# Fitting a minibinder to a tail completion protein

How does a small helical protein grip a surface where oily side chains, exposed backbone and charges of both signs lie side by side? That is the problem posed by this site on a tail completion protein, which is built largely from loops and strands. Covering nonpolar groups is generally favorable, but a polar group cut off from water needs a new partner.

The target sequence: MYIDAMAEACNLFDAEWSLTPIVYPNAPMPTIPSTGQYAGHYIRVYGGSTTVESELSTEKRKLDQGIITIDIHCPDGGAYITSGELAMEAAKIIDARYYDGVQFGTAAINRNAGYWPDGTNVTRIEVDYVCDYSY

The starting binder, 74 residues long: RRYADLSEEERDDVIERTILALLLVRMARRRSGRRARGARGFTEDTLRKMIERLAEDGPEAKDRFRALFRRYLN

The predicted pose of the binder on its target:
């Protein structure tokens, strides 16, 4: 069965992330709350490129490898500690995690990823993954 | 699904996938010298973290890892 690591990363965050809205690939922008502890904040989950690696076993197996990116979007003027807190919580969900056929690696957090076109600043998490399936 | 939700057979499959991930990282490093960037997030330390996370739900994971890992050594 084919395993879509990007889909599984999205499913994992959909199941376990509740602190802010999530922006998924090819989905419309959700409503971003203007009040509350994380007002104006959201995360974006994207990436997922496939690198095929063959044949360590006697069965027909495909090894997909790639990177999932989670961007923590902070509104202009938002507290620096708040974006750090959100990045740590997002990393906890996925760091070295096994989920639904996908093995994620070490989550790397970059506090200096710059600004998104909507004017928010970004703290970026990158996570390598490996998934193994029969075809 | 989480490791703790898996059957005994499924847990062994997860551990075997962990071993395969490690072997692939090693093979990629040997072949390229300056290996492609996509493998950098799977180091020996990462493998240790992966096993520790599995062991939080199933303490036998470390022993199963040792048993299965021997199959992939020459």
């Amino acid at each position: 069965m084919y395993i879509d690591a990007m889909a599984e990363a999205c499913n994992l965050f959909d199941a376990e992330w509740s602190l802010t809205p999530i922006v998924y690939p090819n989905a419309p922008m959700p409503t971003i709350p203007s009040t509350g502890q994380y007002a104006g904040h959201y995360i974006r989950v994207y990436g997922g490129s496939t690198t095929v690696e063959s044949e360590l076993s006697t069965e027909k197996r495909k090894l997909d490898q790639g990177i999932i990116t989670i961007d923590i979007h902070c509104p202009d003027g938002g507290a620096y500690i708040t974006s750090g807190e959100l990045a740590m919580e997002a990393a906890k969900i996925i760091d070295a995690r096994y989920y639904d056929g996908v093995q994620f690696g070490t989550a790397a957090i970059n506090r200096n990823a710059g600004y998104w076109p909507d004017g928010t600043n970004v703290t970026r998490i990158e996570v390598d993954y490996v998934c193994d399936y029969s075809y | 699904r989480r490791y703790a939700d898996l059957s005994e057979e499924e847990r062994d499959d997860v551990i075997e996938r962990t071993i395969l991930a490690l072997l692939l990282v090693r093979m990629a490093r040997r072949r390229s010298g300056r290996r492609a960037r996509g493998a950098r997030g799977f180091t020996e330390d990462t493998l240790r973290k992966m096993i520790e996370r599995l062991a939080e739900d199933g303490p036998e994971a470390k022993d199963r890892f040792r048993a299965l890992f021997r199959r992939y050594l020459n």

All structures and binding effects described here are computed, and none is measured in the laboratory. Each step makes one replacement in the binder and is compared with the baseline, the best design up to that point.

## 1. What happens on changing phenylalanine 42 to leucine?

The replacement is predicted to be neutral, so the baseline stays. From a binder loop, Phe42 lies across target residues Gln103 to Gly105 and Asp128 to Val130. Leucine holds none of these steadily, and the binder's Gly41 loses its hydrogen bonds. Binder Arg37 newly touches target Ile67, which may partly compensate.

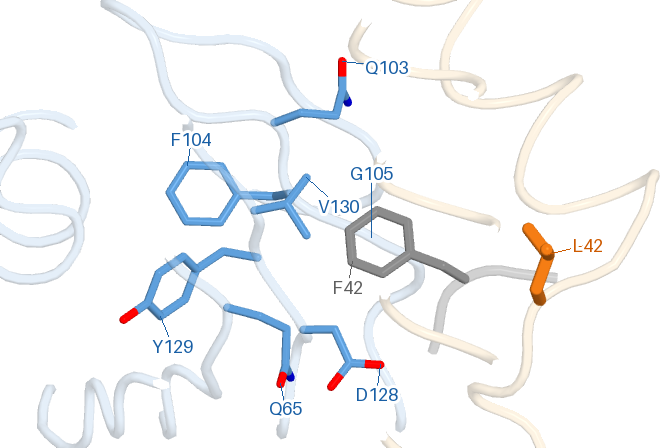
Phenylalanine 42 to leucine near Phe104, Tyr129 and Val130, with the old side chain gray, the new one orange and target residues blue. Throughout, dashed lines are the polar contacts of just the one model drawn; the text counts only contacts that most of the models share.

## 2. What about aspartate 57 to glutamate?

Predicted affinity is higher, and this design becomes the baseline. Asp57, in the binder's second helix, has no steady partner, whereas glutamate forms a salt bridge with target Arg97. One extra methylene probably brings the same negative charge within reach.

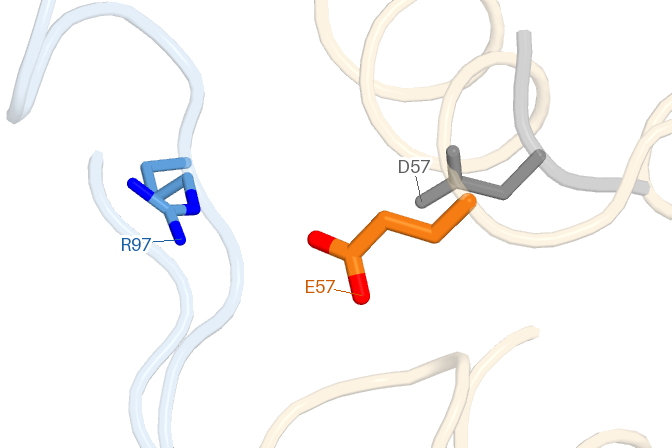
Aspartate 57 to glutamate beside target Arg97.

## 3. What does leucine 24 to alanine do?

The modelled interaction is essentially unchanged, and leucine stays. In the binder's first helix, Leu24 rests against target Leu56 and Leu63, while alanine only grazes Leu63. That packing seems to contribute little on balance.

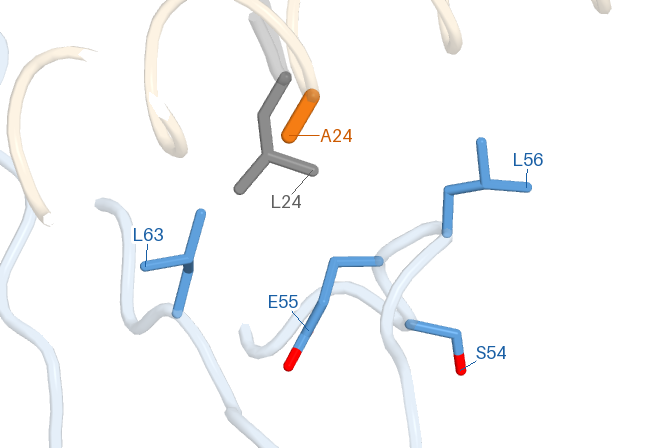
Leucine 24 to alanine near target Leu56 and Leu63.

## 4. How does arginine 37 to isoleucine fare?

Predicted affinity holds level, leaving the baseline as it is. Arginine at this binder loop position brushes target Gln65, and isoleucine brushes target Asp128. With so little contact, neither charge nor oiliness appears to matter much.

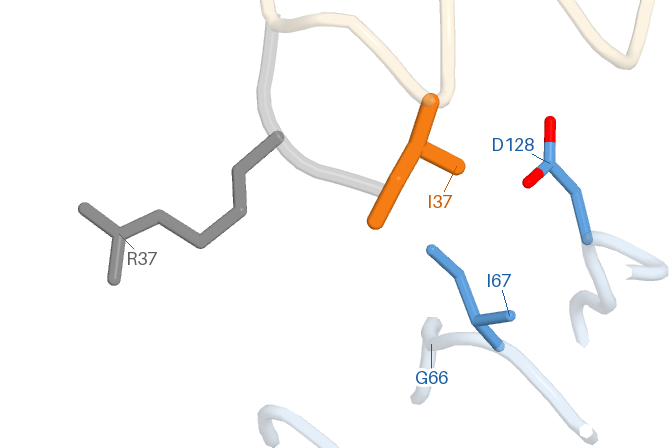
Arginine 37 to isoleucine near target Ile67 and Asp128, with the old binder laid onto the new pose.

## 5. What follows from aspartate 13 to alanine?

This is predicted to be neutral and is not kept. Neither side chain, in the binder's first helix, makes steady contact with the target here, so removing the charge apparently costs little.

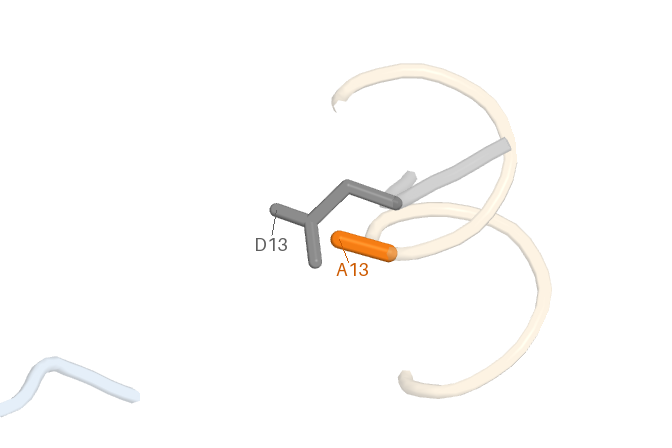
Aspartate 13 to alanine, with no target residue close enough to draw.

## 6. What is the effect of arginine 1 to phenylalanine?

The modelled interaction gets much weaker, and Arg1 remains. At the binder's tip, it hydrogen-bonds through its backbone to target Asp100; the variant has no reliable bound arrangement. Phenylalanine has the same backbone, so those bonds alone do not explain the loss. Arginine's charge may suit the acidic neighbor.

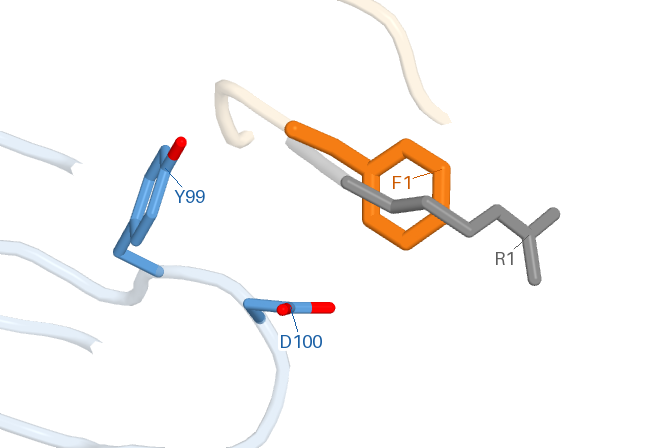
Arginine 1 to phenylalanine near target Tyr99 and Asp100.

## 7. How does leucine 20 to histidine compare?

Predicted affinity is about the same, so the baseline stands. From the first helix, leucine skims target Leu56 and Arg61, while histidine settles against Leu56. Binder Arg31 gains a salt bridge with target Glu55, and binder Thr18 trades its hydrogen bond to target Gln103 for packing, all without net benefit.

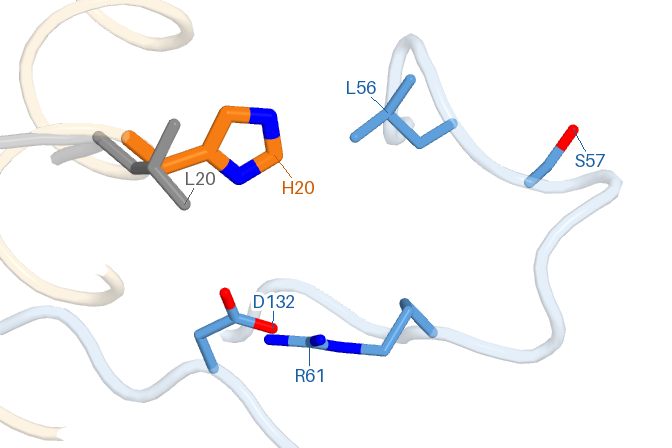
Leucine 20 to histidine near target Leu56 and Arg61.

## 8. What comes of arginine 53 to glutamate?

It is predicted to be strongly deleterious and is dropped. Arg53, in the second helix, hydrogen-bonds to the backbone of target Lys92 and Asp95 and lies against Ala96 and Arg97. Reversing its charge might seem attractive so near Arg97, but no dependable complex emerges. The likely reason is that glutamate cannot donate hydrogen bonds to backbone carbonyls.

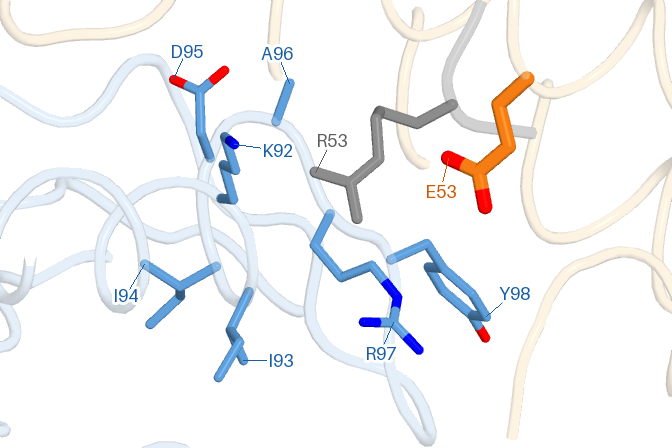
Arginine 53 to glutamate beside target residues Lys92 to Tyr98.

## 9. What happens with leucine 24 to isoleucine?

The modelled interaction is no stronger or weaker, and the baseline is unchanged. Isoleucine keeps the contact with target Leu63 and exchanges Leu56 for Ser54. This helix position seems to tolerate different nonpolar shapes.

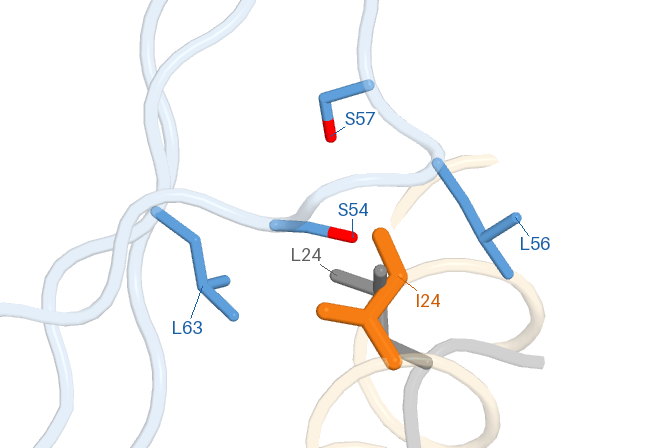
Leucine 24 to isoleucine near target Ser54, Leu56 and Leu63.

## 10. What does phenylalanine 42 to arginine do?

Predicted affinity is far lower, so Phe42 stays. Its ring covers a patch that includes target Phe104, Tyr129 and Val130, and with arginine the binder finds no convincing placement. Since leucine is tolerated, the trouble is probably burying a charge there, even with target Asp128 nearby.

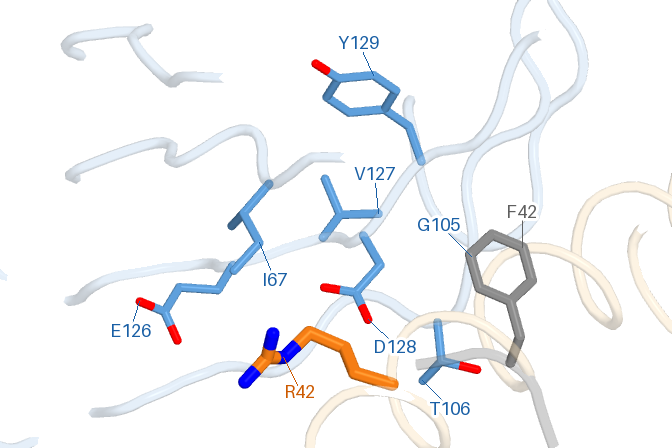
Phenylalanine 42 to arginine near target Asp128 and Tyr129, with the variant laid onto the earlier design's pose.

## 11. What about leucine 24 to lysine?

The modelled interaction gets weaker, and lysine is discarded. It touches target Leu56 and Leu63 just as leucine does, while binder Thr18 swaps its hydrogen bond to target Gln103 for packing. With alanine and isoleucine both tolerated, a charge beside two leucines is the plausible cost.

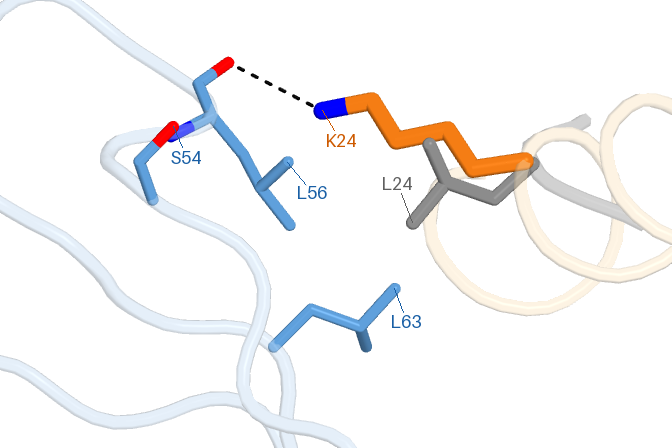
Leucine 24 to lysine near target Leu56 and Leu63.

## 12. How does leucine 6 to isoleucine turn out?

This replacement is predicted to be deleterious, and the baseline holds. Leu6, in the binder's opening loop, leans on target Tyr98, but the variant's position on the target is uncertain. The two side chains are isomers, which suggests that shape matters here beyond oiliness.

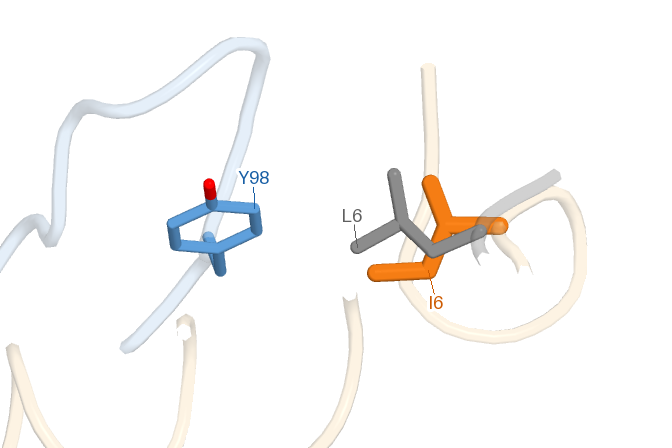
Leucine 6 to isoleucine beside target Tyr98.

## 13. What is the effect of alanine 21 to leucine?

The modelled interaction gets much stronger, making this the new baseline. From the first helix, alanine scarcely reaches target Val130, whereas leucine presses against both Val130 and Leu56, probably filling a hydrophobic gap. The binder's Arg17 and Thr46 also gain packing on target Leu63 and Thr106 respectively, though its Thr18 loses the hydrogen bond to target Gln103.

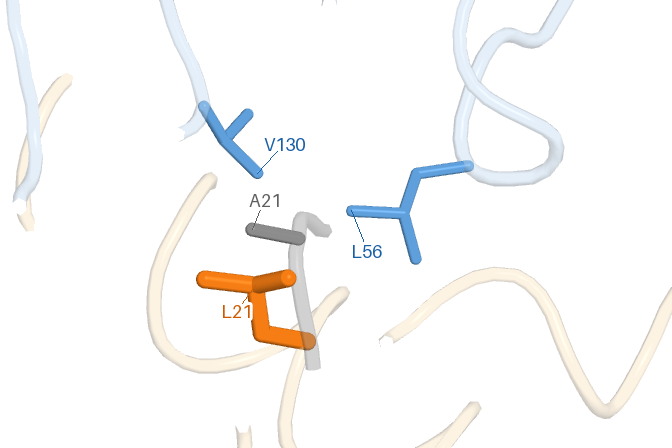
Alanine 21 to leucine near target Leu56 and Val130.

## 14. What follows from arginine 17 to valine?

Predicted affinity is much lower, and Arg17 is retained. This first-helix arginine forms a salt bridge with target Asp132, hydrogen-bonds to the backbone of Gly101 and lies along Arg61 and Leu63. Valine yields no trustworthy complex, presumably because it is too short and nonpolar for those jobs.

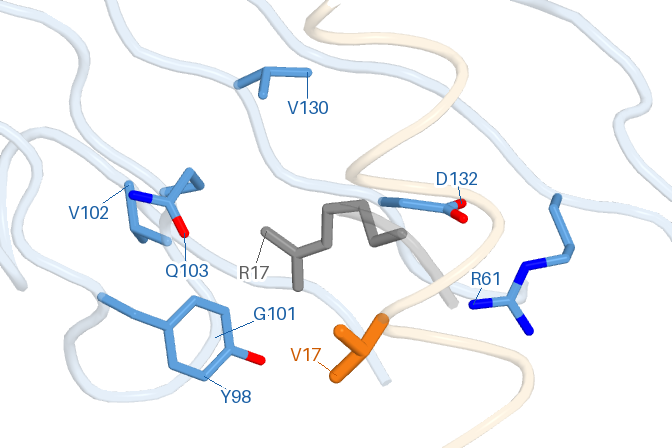
Arginine 17 to valine near target Arg61, Gly101 and Asp132.

## 15. How does threonine 46 to aspartate fare?

The modelled interaction gets weaker, so threonine stays. In the second helix, Thr46 hydrogen-bonds to target Thr106 and fits against Gly105 and Thr106. Aspartate keeps a hydrogen bond but loses the packing. Binder Leu21 and Phe42 also lose contact with target Leu56 and Phe104 respectively, which a new touch between binder Lys49 and target Ala96 evidently does not offset.

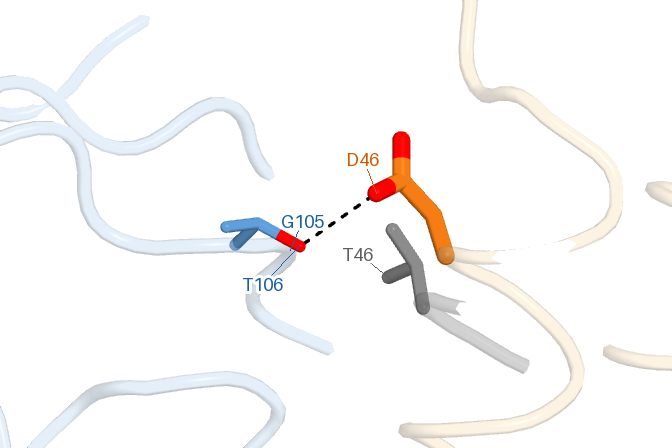
Threonine 46 to aspartate beside target Gly105 and Thr106.

## 16. What about threonine 46 to valine?

Valine is predicted to be severely deleterious and is set aside. It resembles threonine in shape but lacks the hydroxyl for bonding to target Thr106, and no reliable bound structure results. Taken with aspartate, this suggests that the position needs both hydrogen bonding and close fit, with the bond mattering more.

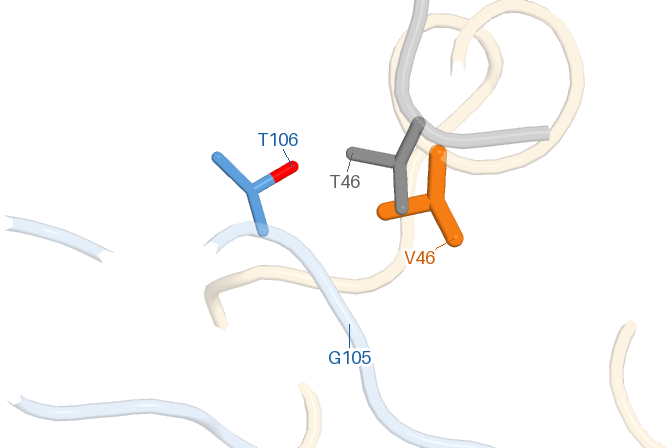
Threonine 46 to valine beside target Gly105 and Thr106.

## 17. What comes of valine 14 to threonine?

Predicted affinity is lower, and the baseline is kept. Both side chains meet target Tyr98 from the first helix, but a hydroxyl probably suits the ring less well than a methyl. Binder Arg17 also shifts, gaining packing on target Asp132 while losing Leu63 and its bond to Gly101.

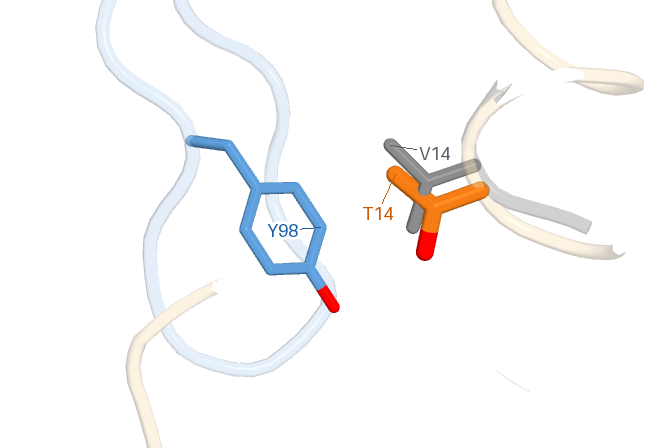
Valine 14 to threonine beside target Tyr98.

## 18. What happens on changing leucine 6 to phenylalanine?

The modelled interaction gets far weaker, so Leu6 remains. Phenylalanine still touches target Tyr98, but binder Arg17 leaves target Leu63 and Gly101 for new contacts with Tyr98 and Asp132, and binder Leu21 loses target Leu56. The bulkier ring may nudge the first helix out of place. As with isoleucine, shape appears to count.

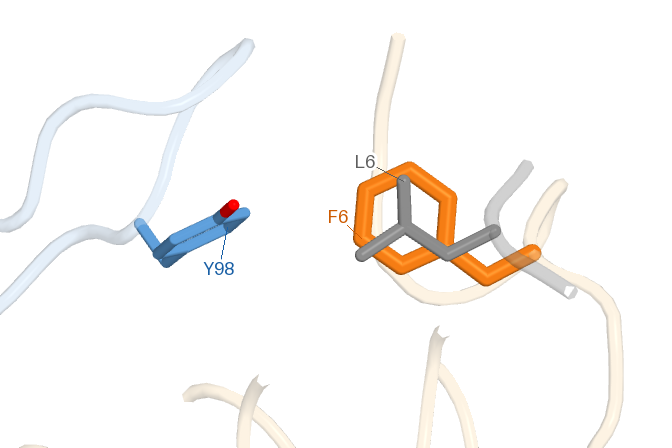
Leucine 6 to phenylalanine beside target Tyr98.

## 19. What does leucine 24 to alanine do on this baseline?

Predicted affinity is higher, and the replacement is adopted. Alanine touches target Leu56, as leucine does, while binder Phe42 gains contact with Leu56 and binder Leu20 with target Lys60. The same replacement is neutral in step 3, and the only difference is the binder's Leu21, one helical turn away. With that larger neighbor present, a smaller residue may relieve crowding.

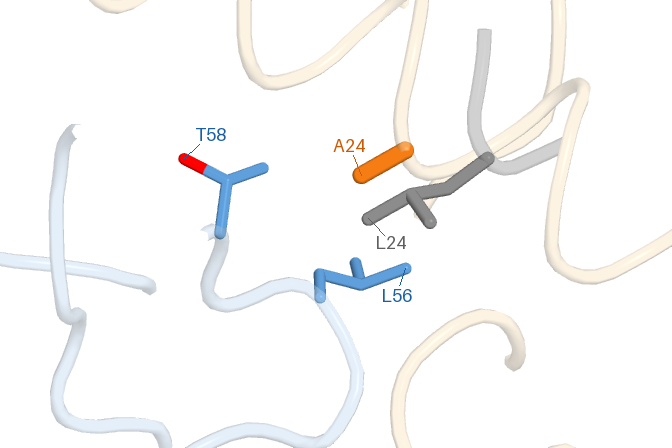
Leucine 24 to alanine near target Leu56 and Thr58.

## Which design comes out best?

The best design carries aspartate 57 to glutamate, alanine 21 to leucine and leucine 24 to alanine. Its predicted affinity is far higher than the starting binder's, and its interface is modelled with confidence.

Its sequence: RRYADLSEEERDDVIERTILLLLAVRMARRRSGRRARGARGFTEDTLRKMIERLAEEGPEAKDRFRALFRRYLN

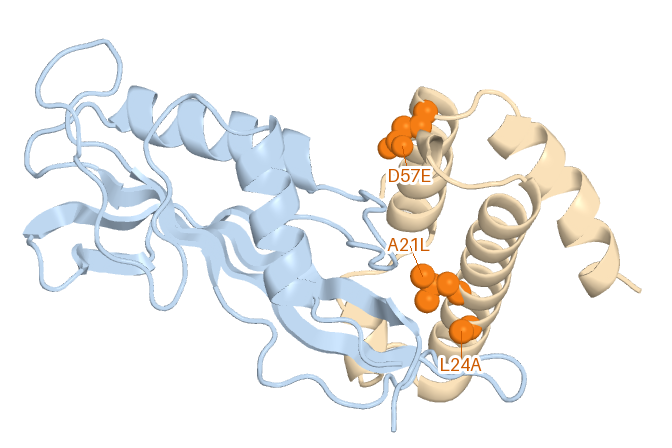
The final complex, with the target pale blue, the binder pale orange and the side chains that differ from the start as orange spheres.

## What does this target want from a binder?

The predictions favor well-fitted nonpolar side chains over two areas. Near target Leu56 and Val130, they favor the binder's Leu21 paired with a small Ala24, alongside Phe42, where leucine is also tolerated on the starting design. At target Tyr98, they favor binder Leu6 and Val14.

They also favor polar groups with the right reach: binder Arg17 for target Asp132 and Gly101, Arg53 for the backbone of target Lys92 and Asp95, Thr46 for target Thr106, and Glu57 for target Arg97. Binder Arg1 is worth keeping beside target Asp100, while binder positions 13, 20 and 37 accept the replacements tried.

The predictions argue against a positive charge at binder positions 24 or 42, a hydroxyl at 14, a different shape at 6, and giving up Thr46 or the arginines at 1, 17 and 53. They also favor judging neighbors together, since a neutral replacement can become useful once a nearby side chain changes.